Student: One arginine on a helix of our target, a rolling circle replication protein from Bacillota, is met by both chains of the starting antibody Fv.

The target sequence is: MSKYKRKLNIKWLATTKLGIEELAKNTNFGLTSSDFRLMFYLLSKIDEDNQATIPKQTEISDEINISVRKISEGLSRLKQAKIIIKSEEAKTYFINPSFFYTGGAQVLEDKQKYFDEHCEDKPESYTPTADEAELKRQFGDLP

The starting design is: VH: QVQLVQSGAEVKKPGASVKVSCKASGYTFTNGSIVWVRQAPGQGLEWMGDLIIGVNETFYSENFKGRVTMTRDTSTSTVYMELSSLRSEDTAVYYCARNNLPLIAIDHWGQGTLVTVSS VL: DIQMTQSPSSLSASVGDRVTITCQASQDVSNDLSWYQQKPGKAPKLLIYYADRLADGVPSRFSGSGSGQDYTLTISSLQPEDFATYYCLQLGYLSWTFGQGTKLEIK

Structure prediction before any mutation:
Amino acid sequence: MSKYKRKLNIKWLATTKLGIEELAKNTNFGLTSSDFRLMFYLLSKIDEDNQATIPKQTEISDEINISVRKISEGLSRLKQAKIIIKSEEAKTYFINPSFFYTGGAQVLEDKQKYFDEHCEDKPESYTPTADEAELKRQFGDLP
Amino acid sequence: QVQLVQSGAEVKKPGASVKVSCKASGYTFTNGSIVWVRQAPGQGLEWMGDLIIGVNETFYSENFKGRVTMTRDTSTSTVYMELSSLRSEDTAVYYCARNNLPLIAIDHWGQGTLVTVSS
Amino acid sequence: DIQMTQSPSSLSASVGDRVTITCQASQDVSNDLSWYQQKPGKAPKLLIYYADRLADGVPSRFSGSGSGQDYTLTISSLQPEDFATYYCLQLGYLSWTFGQGTKLEIK
Repeated sequence: MSKYKRKLNIKWLATTKLGIEELAKNTNFGLTSSDFRLMFYLLSKIDEDNQATIPKQTEISDEINISVRKISEGLSRLKQAKIIIKSEEAKTYFINPSFFYTGGAQVLEDKQKYFDEHCEDKPESYTPTADEAELKRQFGDLP
Repeated sequence: QVQLVQSGAEVKKPGASVKVSCKASGYTFTNGSIVWVRQAPGQGLEWMGDLIIGVNETFYSENFKGRVTMTRDTSTSTVYMELSSLRSEDTAVYYCARNNLPLIAIDHWGQGTLVTVSS
Repeated sequence: DIQMTQSPSSLSASVGDRVTITCQASQDVSNDLSWYQQKPGKAPKLLIYYADRLADGVPSRFSGSGSGQDYTLTISSLQPEDFATYYCLQLGYLSWTFGQGTKLEIK
């Protein structure tokens, strides 16, 4: 990681334009509007390993006004859509780096490989086959 | 092709329990949920509960809460429904069915299991 | 629990007739509503999902409409094979509720 860090005390995550376009179309995912709200909730908990640890579902329900049933069904739809997978850690989900990721671009391929290897089905690839020029265009010089 | 195959008919006495199995094939078992619906002779359909396979969460009808337990075995792609403290009014055909979560609908049904409760 | 009131409870119609069956929910179910056909001795079959979307393999004479609390199943031109009992299901809440069913008899 570069010696220089951002001056702002704001935490960030990255996304891909291709991933966002596919999510907006929702052609192949079958997601509901509450699923997108649940997805943003998970993203608010994302850590450096692309994992989100969430509280019990009744607490999520109180925080974002989505019923426990819709949270449970939504987590299952997000898994089926290959946006998340269940991690070995309790109440923890790994988020597909093709859509949202933390860390520098150099670790993106490793995170994507981990996700793909742990999916129950082979996912359709939304990972940009980003060459270095495309990554530089989107994110500037890679760390 | 999606298939849900249920265990065979059962005859039980009041106060006993019954455990019906439902073996799924033809799709990724952890996608979607398995729903249990019963139908007494000459009556309509009654939702008993469902199990969301991929996250292992259950929801039970209040009419059966305390008497019904739904479990899964991912190694055999099988769901079980156990109904305890049986009464004569529990005589019904019991269906397992798949809720297709993206469609928000029950899109495939098992063949049904007749449970007869008589003295 | 959400109550689902299905109307009529039964009806008789002739081949070629247009048939409508309604479901009224006690609360807004936000199109989380599906329609099923059941023939005697058989498991139910999905016809319509998400209020107005036709399930795969279902004839186009079947259609669904409605929103909020009021939903309708329409058969535009009744066929002899449409003799069955029809159910709506709301699945938008913690507990799910079937309508009581509509028995369709063909003259």

How is that arginine held?

Tutor: It is R69. Target residues carry no prefix, H: and L: mark the binder's heavy and light chains, and numbering is sequential along each chain. R69 forms a salt bridge with H:D50, lies against H:F59 and L:W96, and hydrogen bonds to the backbone of L:Y93 and L:L94. All the structures here, and every gain, loss or tie, are computed estimates rather than measurements. Each trial is compared with the parent, the best design so far.

Student: The first swap is H:D50E, in CDR-H2. That aspartate pairs with R69 and sits near the like-charged E73. What happens?

Tutor: The variant ranks much lower and cannot be placed confidently on the target. The charge is unchanged, so length is the likely problem: an extra methylene may carry the carboxylate away from R69 or toward E73.

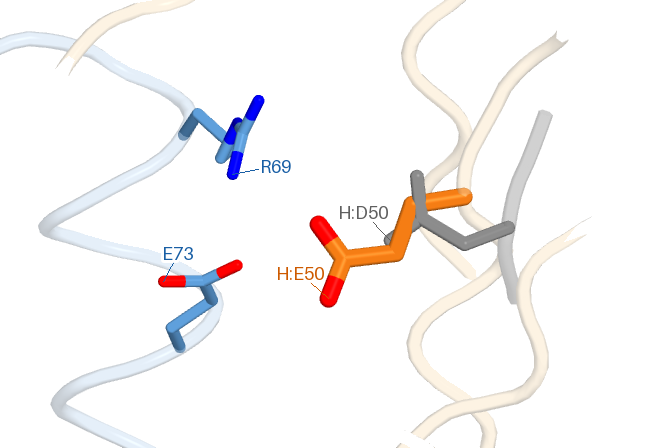
H:D50E beside R69 and E73, with the old side chain gray, the new one orange and target residues blue. These views use one predicted model apiece and draw its polar contacts as dashes; the text follows the consensus of the predictions, so the two can differ.

Student: H:I52, in the same loop, rests against S72 and E73. How does H:I52N fare?

Tutor: It is predicted to bind much more weakly, with no reliable pose. A polar amide is probably a poor substitute for the branched hydrocarbon covering this stretch of helix.

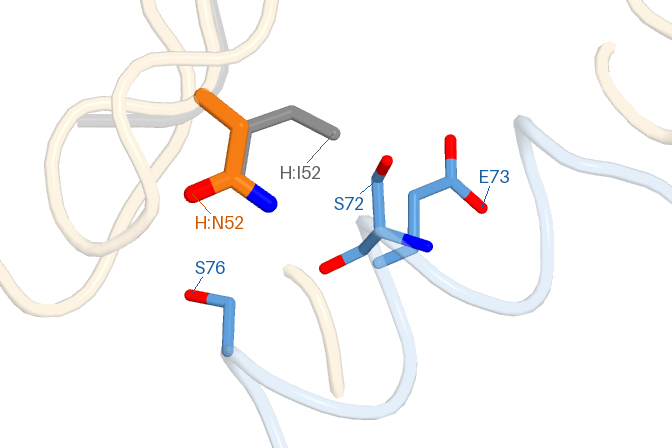
H:I52N laid onto the parent's pose, with S72, E73 and S76.

Student: What about H:T28S? That CDR-H1 threonine touches D121 and hydrogen bonds to it.

Tutor: It ranks about level, so the parent stays. Serine only grazes E120 and D121, while H:V55 trades contact with S72 for S76. The bond to D121 seems to count for little.

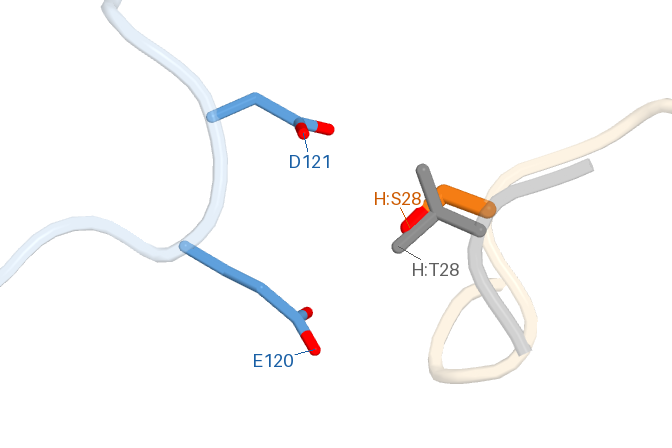
H:T28S with E120 and D121.

Student: In CDR-H3, H:L101 lies against E73 and R77, and its backbone hydrogen bonds to R77. What does H:L101I do?

Tutor: It ranks far lower, and its placement becomes uncertain. Isoleucine is equally hydrophobic but branches next to the backbone, which may disturb both the packing and that bond.

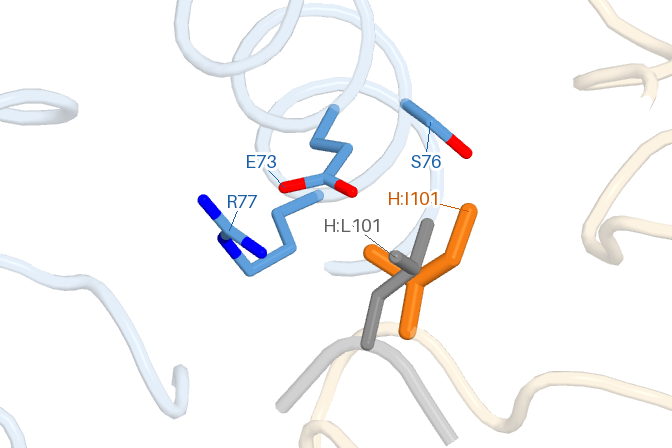
H:L101I with E73, S76 and R77.

Student: And H:E57S, where the CDR-H2 glutamate leans on S72?

Tutor: Predicted binding is weaker, with no dependable pose to inspect. Serine gives up both reach and negative charge, and either could matter.

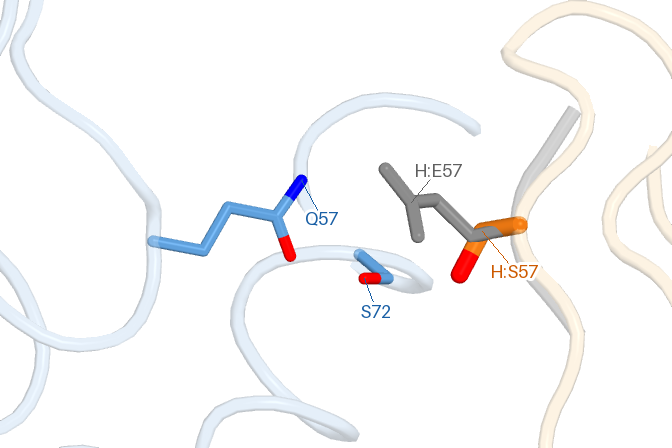
H:E57S laid onto the parent's pose, with Q57 and S72.

Student: H:N31 in CDR-H1 touches Q80. What comes of H:N31F?

Tutor: That variant ranks lower. The ring contacts Q80 and D121, while H:T28 loses its packing against D121. A bulky nonpolar group may be ill suited to such polar neighbours.

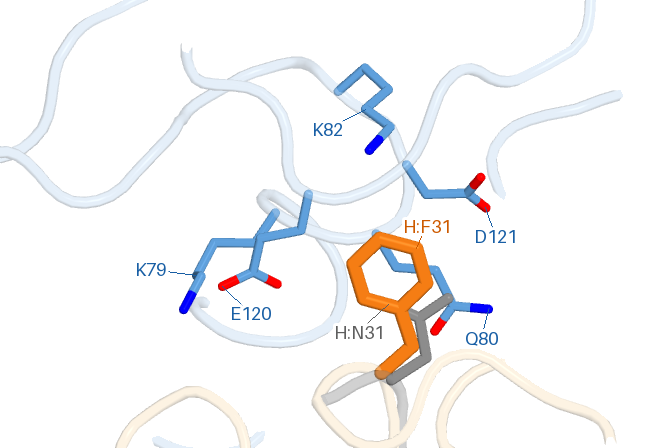
H:N31F with K79, Q80, K82, E120 and D121.

Student: How about H:N31L, replacing the same asparagine against Q80?

Tutor: It ranks far lower, and no trustworthy pose emerges. Both hydrophobic replacements lose, which suggests that this position prefers something small and polar.

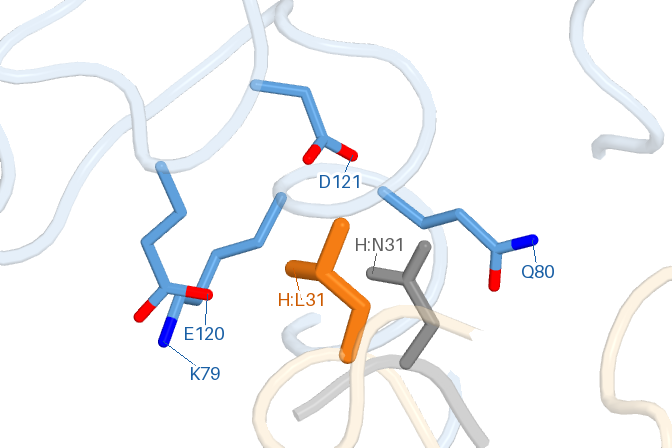
H:N31L laid onto the parent's pose, with K79, Q80, E120 and D121.

Student: H:I104 in CDR-H3 just brushes T32. What does H:I104T change?

Tutor: Predicted binding is essentially unchanged, and the swap is not kept. Threonine brushes R77 instead. With so little contact either way, the position seems tolerant.

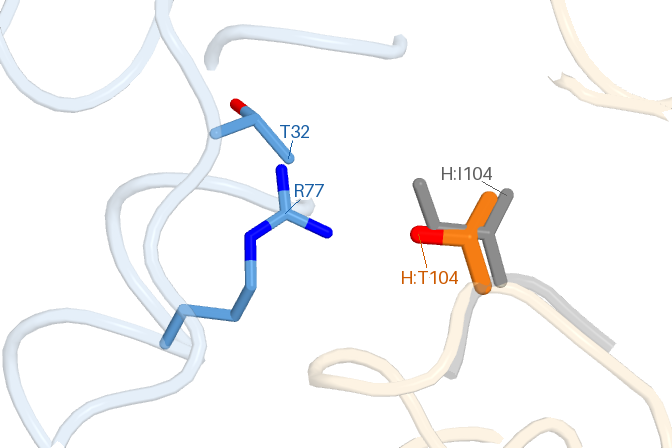
H:I104T with T32 and R77.

Student: Back at the glutamate that leans on S72, what does H:E57D do?

Tutor: It is predicted to bind more tightly and becomes the parent. The pose shifts, and aspartate keeps the S72 contact while adding hydrogen bonds to Q57 and S72. Taken with the serine result, this suggests that a carboxylate is useful here and is better placed on a shorter side chain.

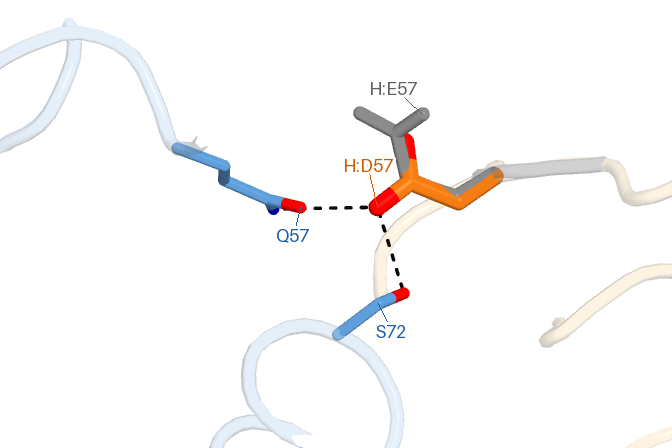
H:E57D with Q57 and S72, the old binder laid onto the new pose.

Student: The next trial combines H:V55L, H:P102H and L:Y93L. In the parent, H:V55 in CDR-H2 touches S72, H:P102 in CDR-H3 touches G30 and Q80, and L:Y93 in CDR-L3 bonds to R69 through its backbone. What is the result?

Tutor: Roughly a tie, so none is carried forward. In a shifted pose, H:L55 reaches S72 and L75, H:H102 contacts R77 and Q80 and hydrogen bonds to Q80, and L:L93 keeps the backbone bond. New contacts need not improve a design, though gains and losses could be cancelling here.

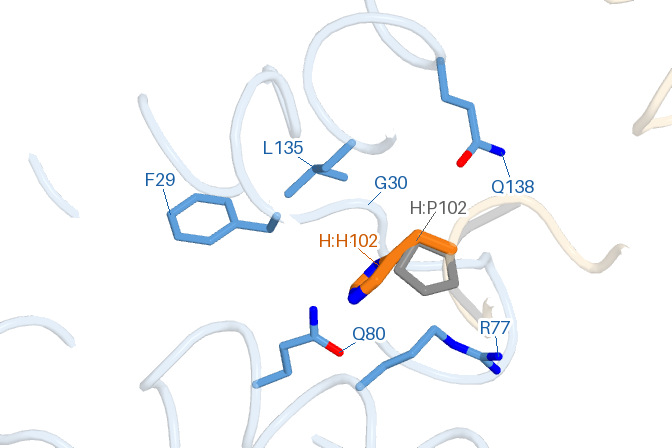
H:P102H with nearby residues including G30, R77 and Q80, the old binder laid onto the new pose.

Student: What about H:L101H, at the leucine against E73 and R77?

Tutor: Much weaker binding is expected, and the pose is unresolved. A flat, polar ring probably cannot reproduce leucine's fit against the hydrocarbon parts of those side chains.

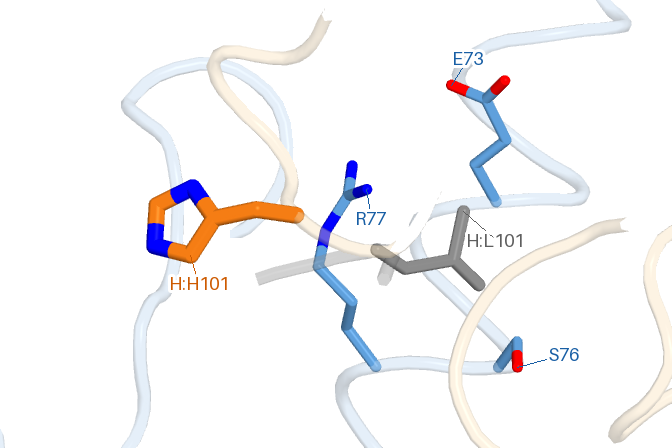
H:L101H with E73, S76 and R77.

Student: H:I52R puts a positive charge where isoleucine meets S72 and E73. How does it rank?

Tutor: Far lower, without a convincing pose. Arginine could in principle pair with E73, but it may be too large for the space. As asparagine also loses, compact nonpolar packing looks like the requirement.

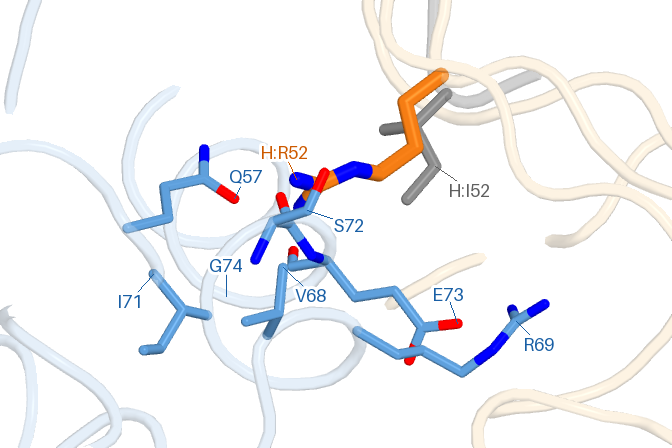
H:I52R laid onto the parent's pose, with nearby residues including R69, S72 and E73.

Student: In CDR-L1, L:D32 has a salt bridge to K70 in the starting design but hardly reaches it in the current parent. What does L:D32E do?

Tutor: It ranks higher and is the new parent. The pose shifts, and glutamate forms a salt bridge with K70, presumably because its extra length spans the gap. The same swap loses at H:D50, so the best length for an acid seems to depend on where its partner sits.

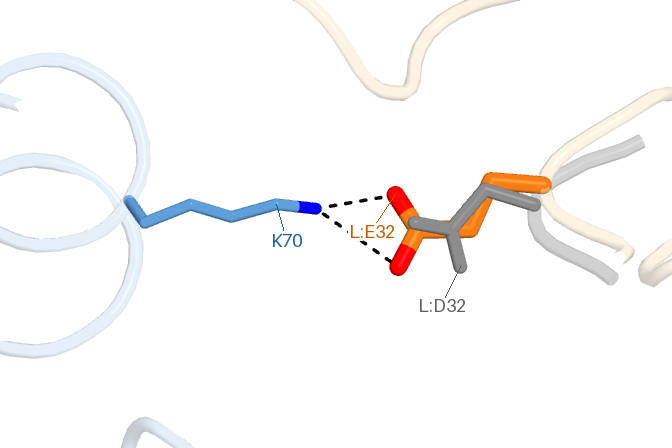
L:D32E with K70.

Student: Now H:I104L comes with L:G92V and L:W96F, both in CDR-L3. The isoleucine grazes T32, the glycine grazes K70, and the tryptophan lies against R69. How do they fare together?

Tutor: The variant is predicted to bind more tightly, and all three pass into the parent. L:F96 keeps a ring against R69, L:V92 lightly touches R69 and K70, and H:L104 skims E73 and R77. H:P102 also gains contact with R77. The loops may settle better around the helix, but no single swap can take the credit.

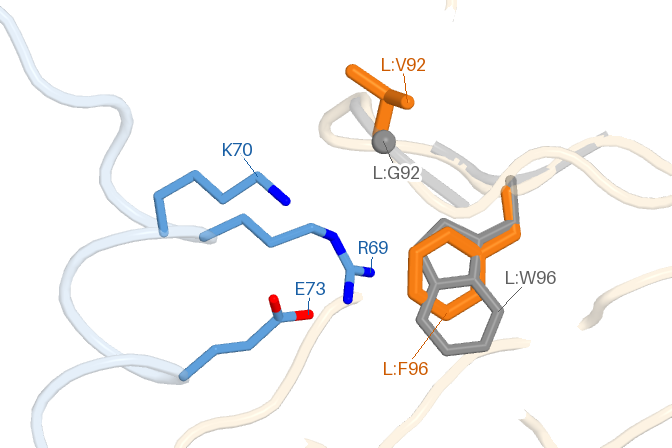
L:W96F and L:G92V with R69, K70 and E73, the old binder laid onto the new pose.

Student: H:N100 in CDR-H3 makes no consistent contact with the target. What happens with H:N100K?

Tutor: It ranks far lower. Lysine finds no lasting partner on the target either, but H:L101 and H:P102 both lose their packing against R77, and H:D50 is no longer near E73. The effect seems indirect, perhaps through a change in loop shape or an added positive charge near a basic surface.

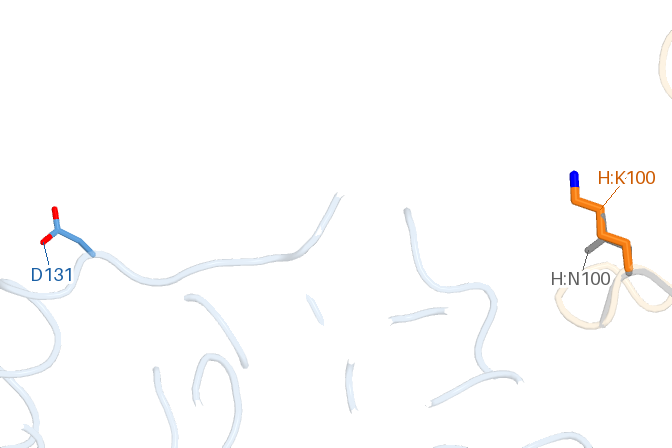
H:N100K with D131.

Student: And H:L101Q, at the leucine that contacts E73 and R77 and bonds to R77 through its backbone?

Tutor: It ranks lower, so leucine stays. In a shifted pose, glutamine still touches E73 and R77 and hydrogen bonds to S76, but the backbone bond to R77 goes, as does H:P102's contact with it. The new bond apparently does not repay those losses.

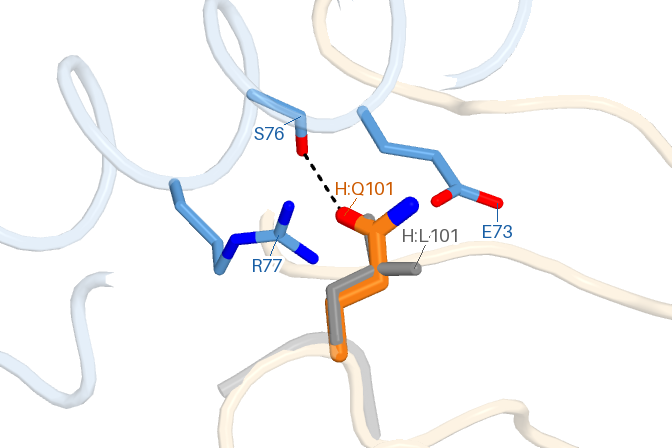
H:L101Q with E73, S76 and R77, the old binder laid onto the new pose.

Student: Which design is best overall?

Tutor: The one carrying H:E57D, H:I104L, L:D32E, L:G92V and L:W96F. It ranks far higher than the start, and its interface is predicted with confidence.

Its sequence is: VH: QVQLVQSGAEVKKPGASVKVSCKASGYTFTNGSIVWVRQAPGQGLEWMGDLIIGVNDTFYSENFKGRVTMTRDTSTSTVYMELSSLRSEDTAVYYCARNNLPLLAIDHWGQGTLVTVSS VL: DIQMTQSPSSLSASVGDRVTITCQASQDVSNELSWYQQKPGKAPKLLIYYADRLADGVPSRFSGSGSGQDYTLTISSLQPEDFATYYCLQLVYLSFTFGQGTKLEIK

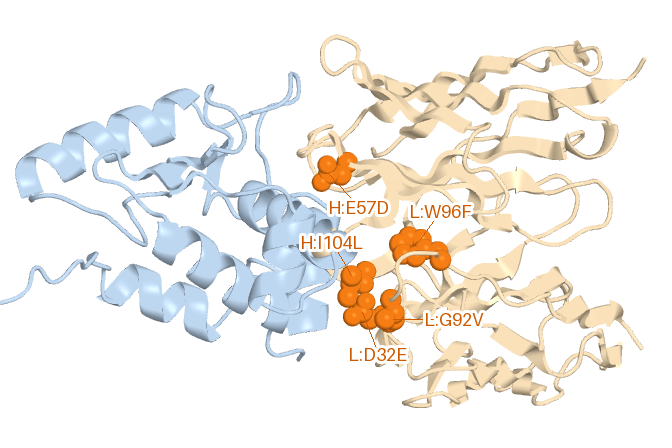
The whole final complex, with the target pale blue, the binder pale orange and side chains that differ from the start as orange spheres.

Student: So what does this target want from a binder?

Tutor: The predictions favor a close fit along the helix from V68 to Q80, with acids of particular lengths: H:D50 for R69, H:D57 for Q57 and S72, and the longer L:E32 for K70. In the best model, R69 also meets the rings of H:F59 and L:F96 and the CDR-L3 backbone. Hydrogen bonds from H:T30 to E120 and from the H:G54 backbone to K79 extend the site, though no trial tests them.

The predictions also favor aliphatic side chains of specific shape, H:I52 against S72 and E73 and H:L101 against E73 and R77, along with the small, polar H:N31 beside Q80. They argue against polar or charged replacements at H:I52, polar or differently branched ones at H:L101, and large hydrophobic ones at H:N31. They likewise disfavor lengthening H:D50, giving up the acid at H:D57, or putting lysine at H:N100, which seems to matter without steadily touching the target.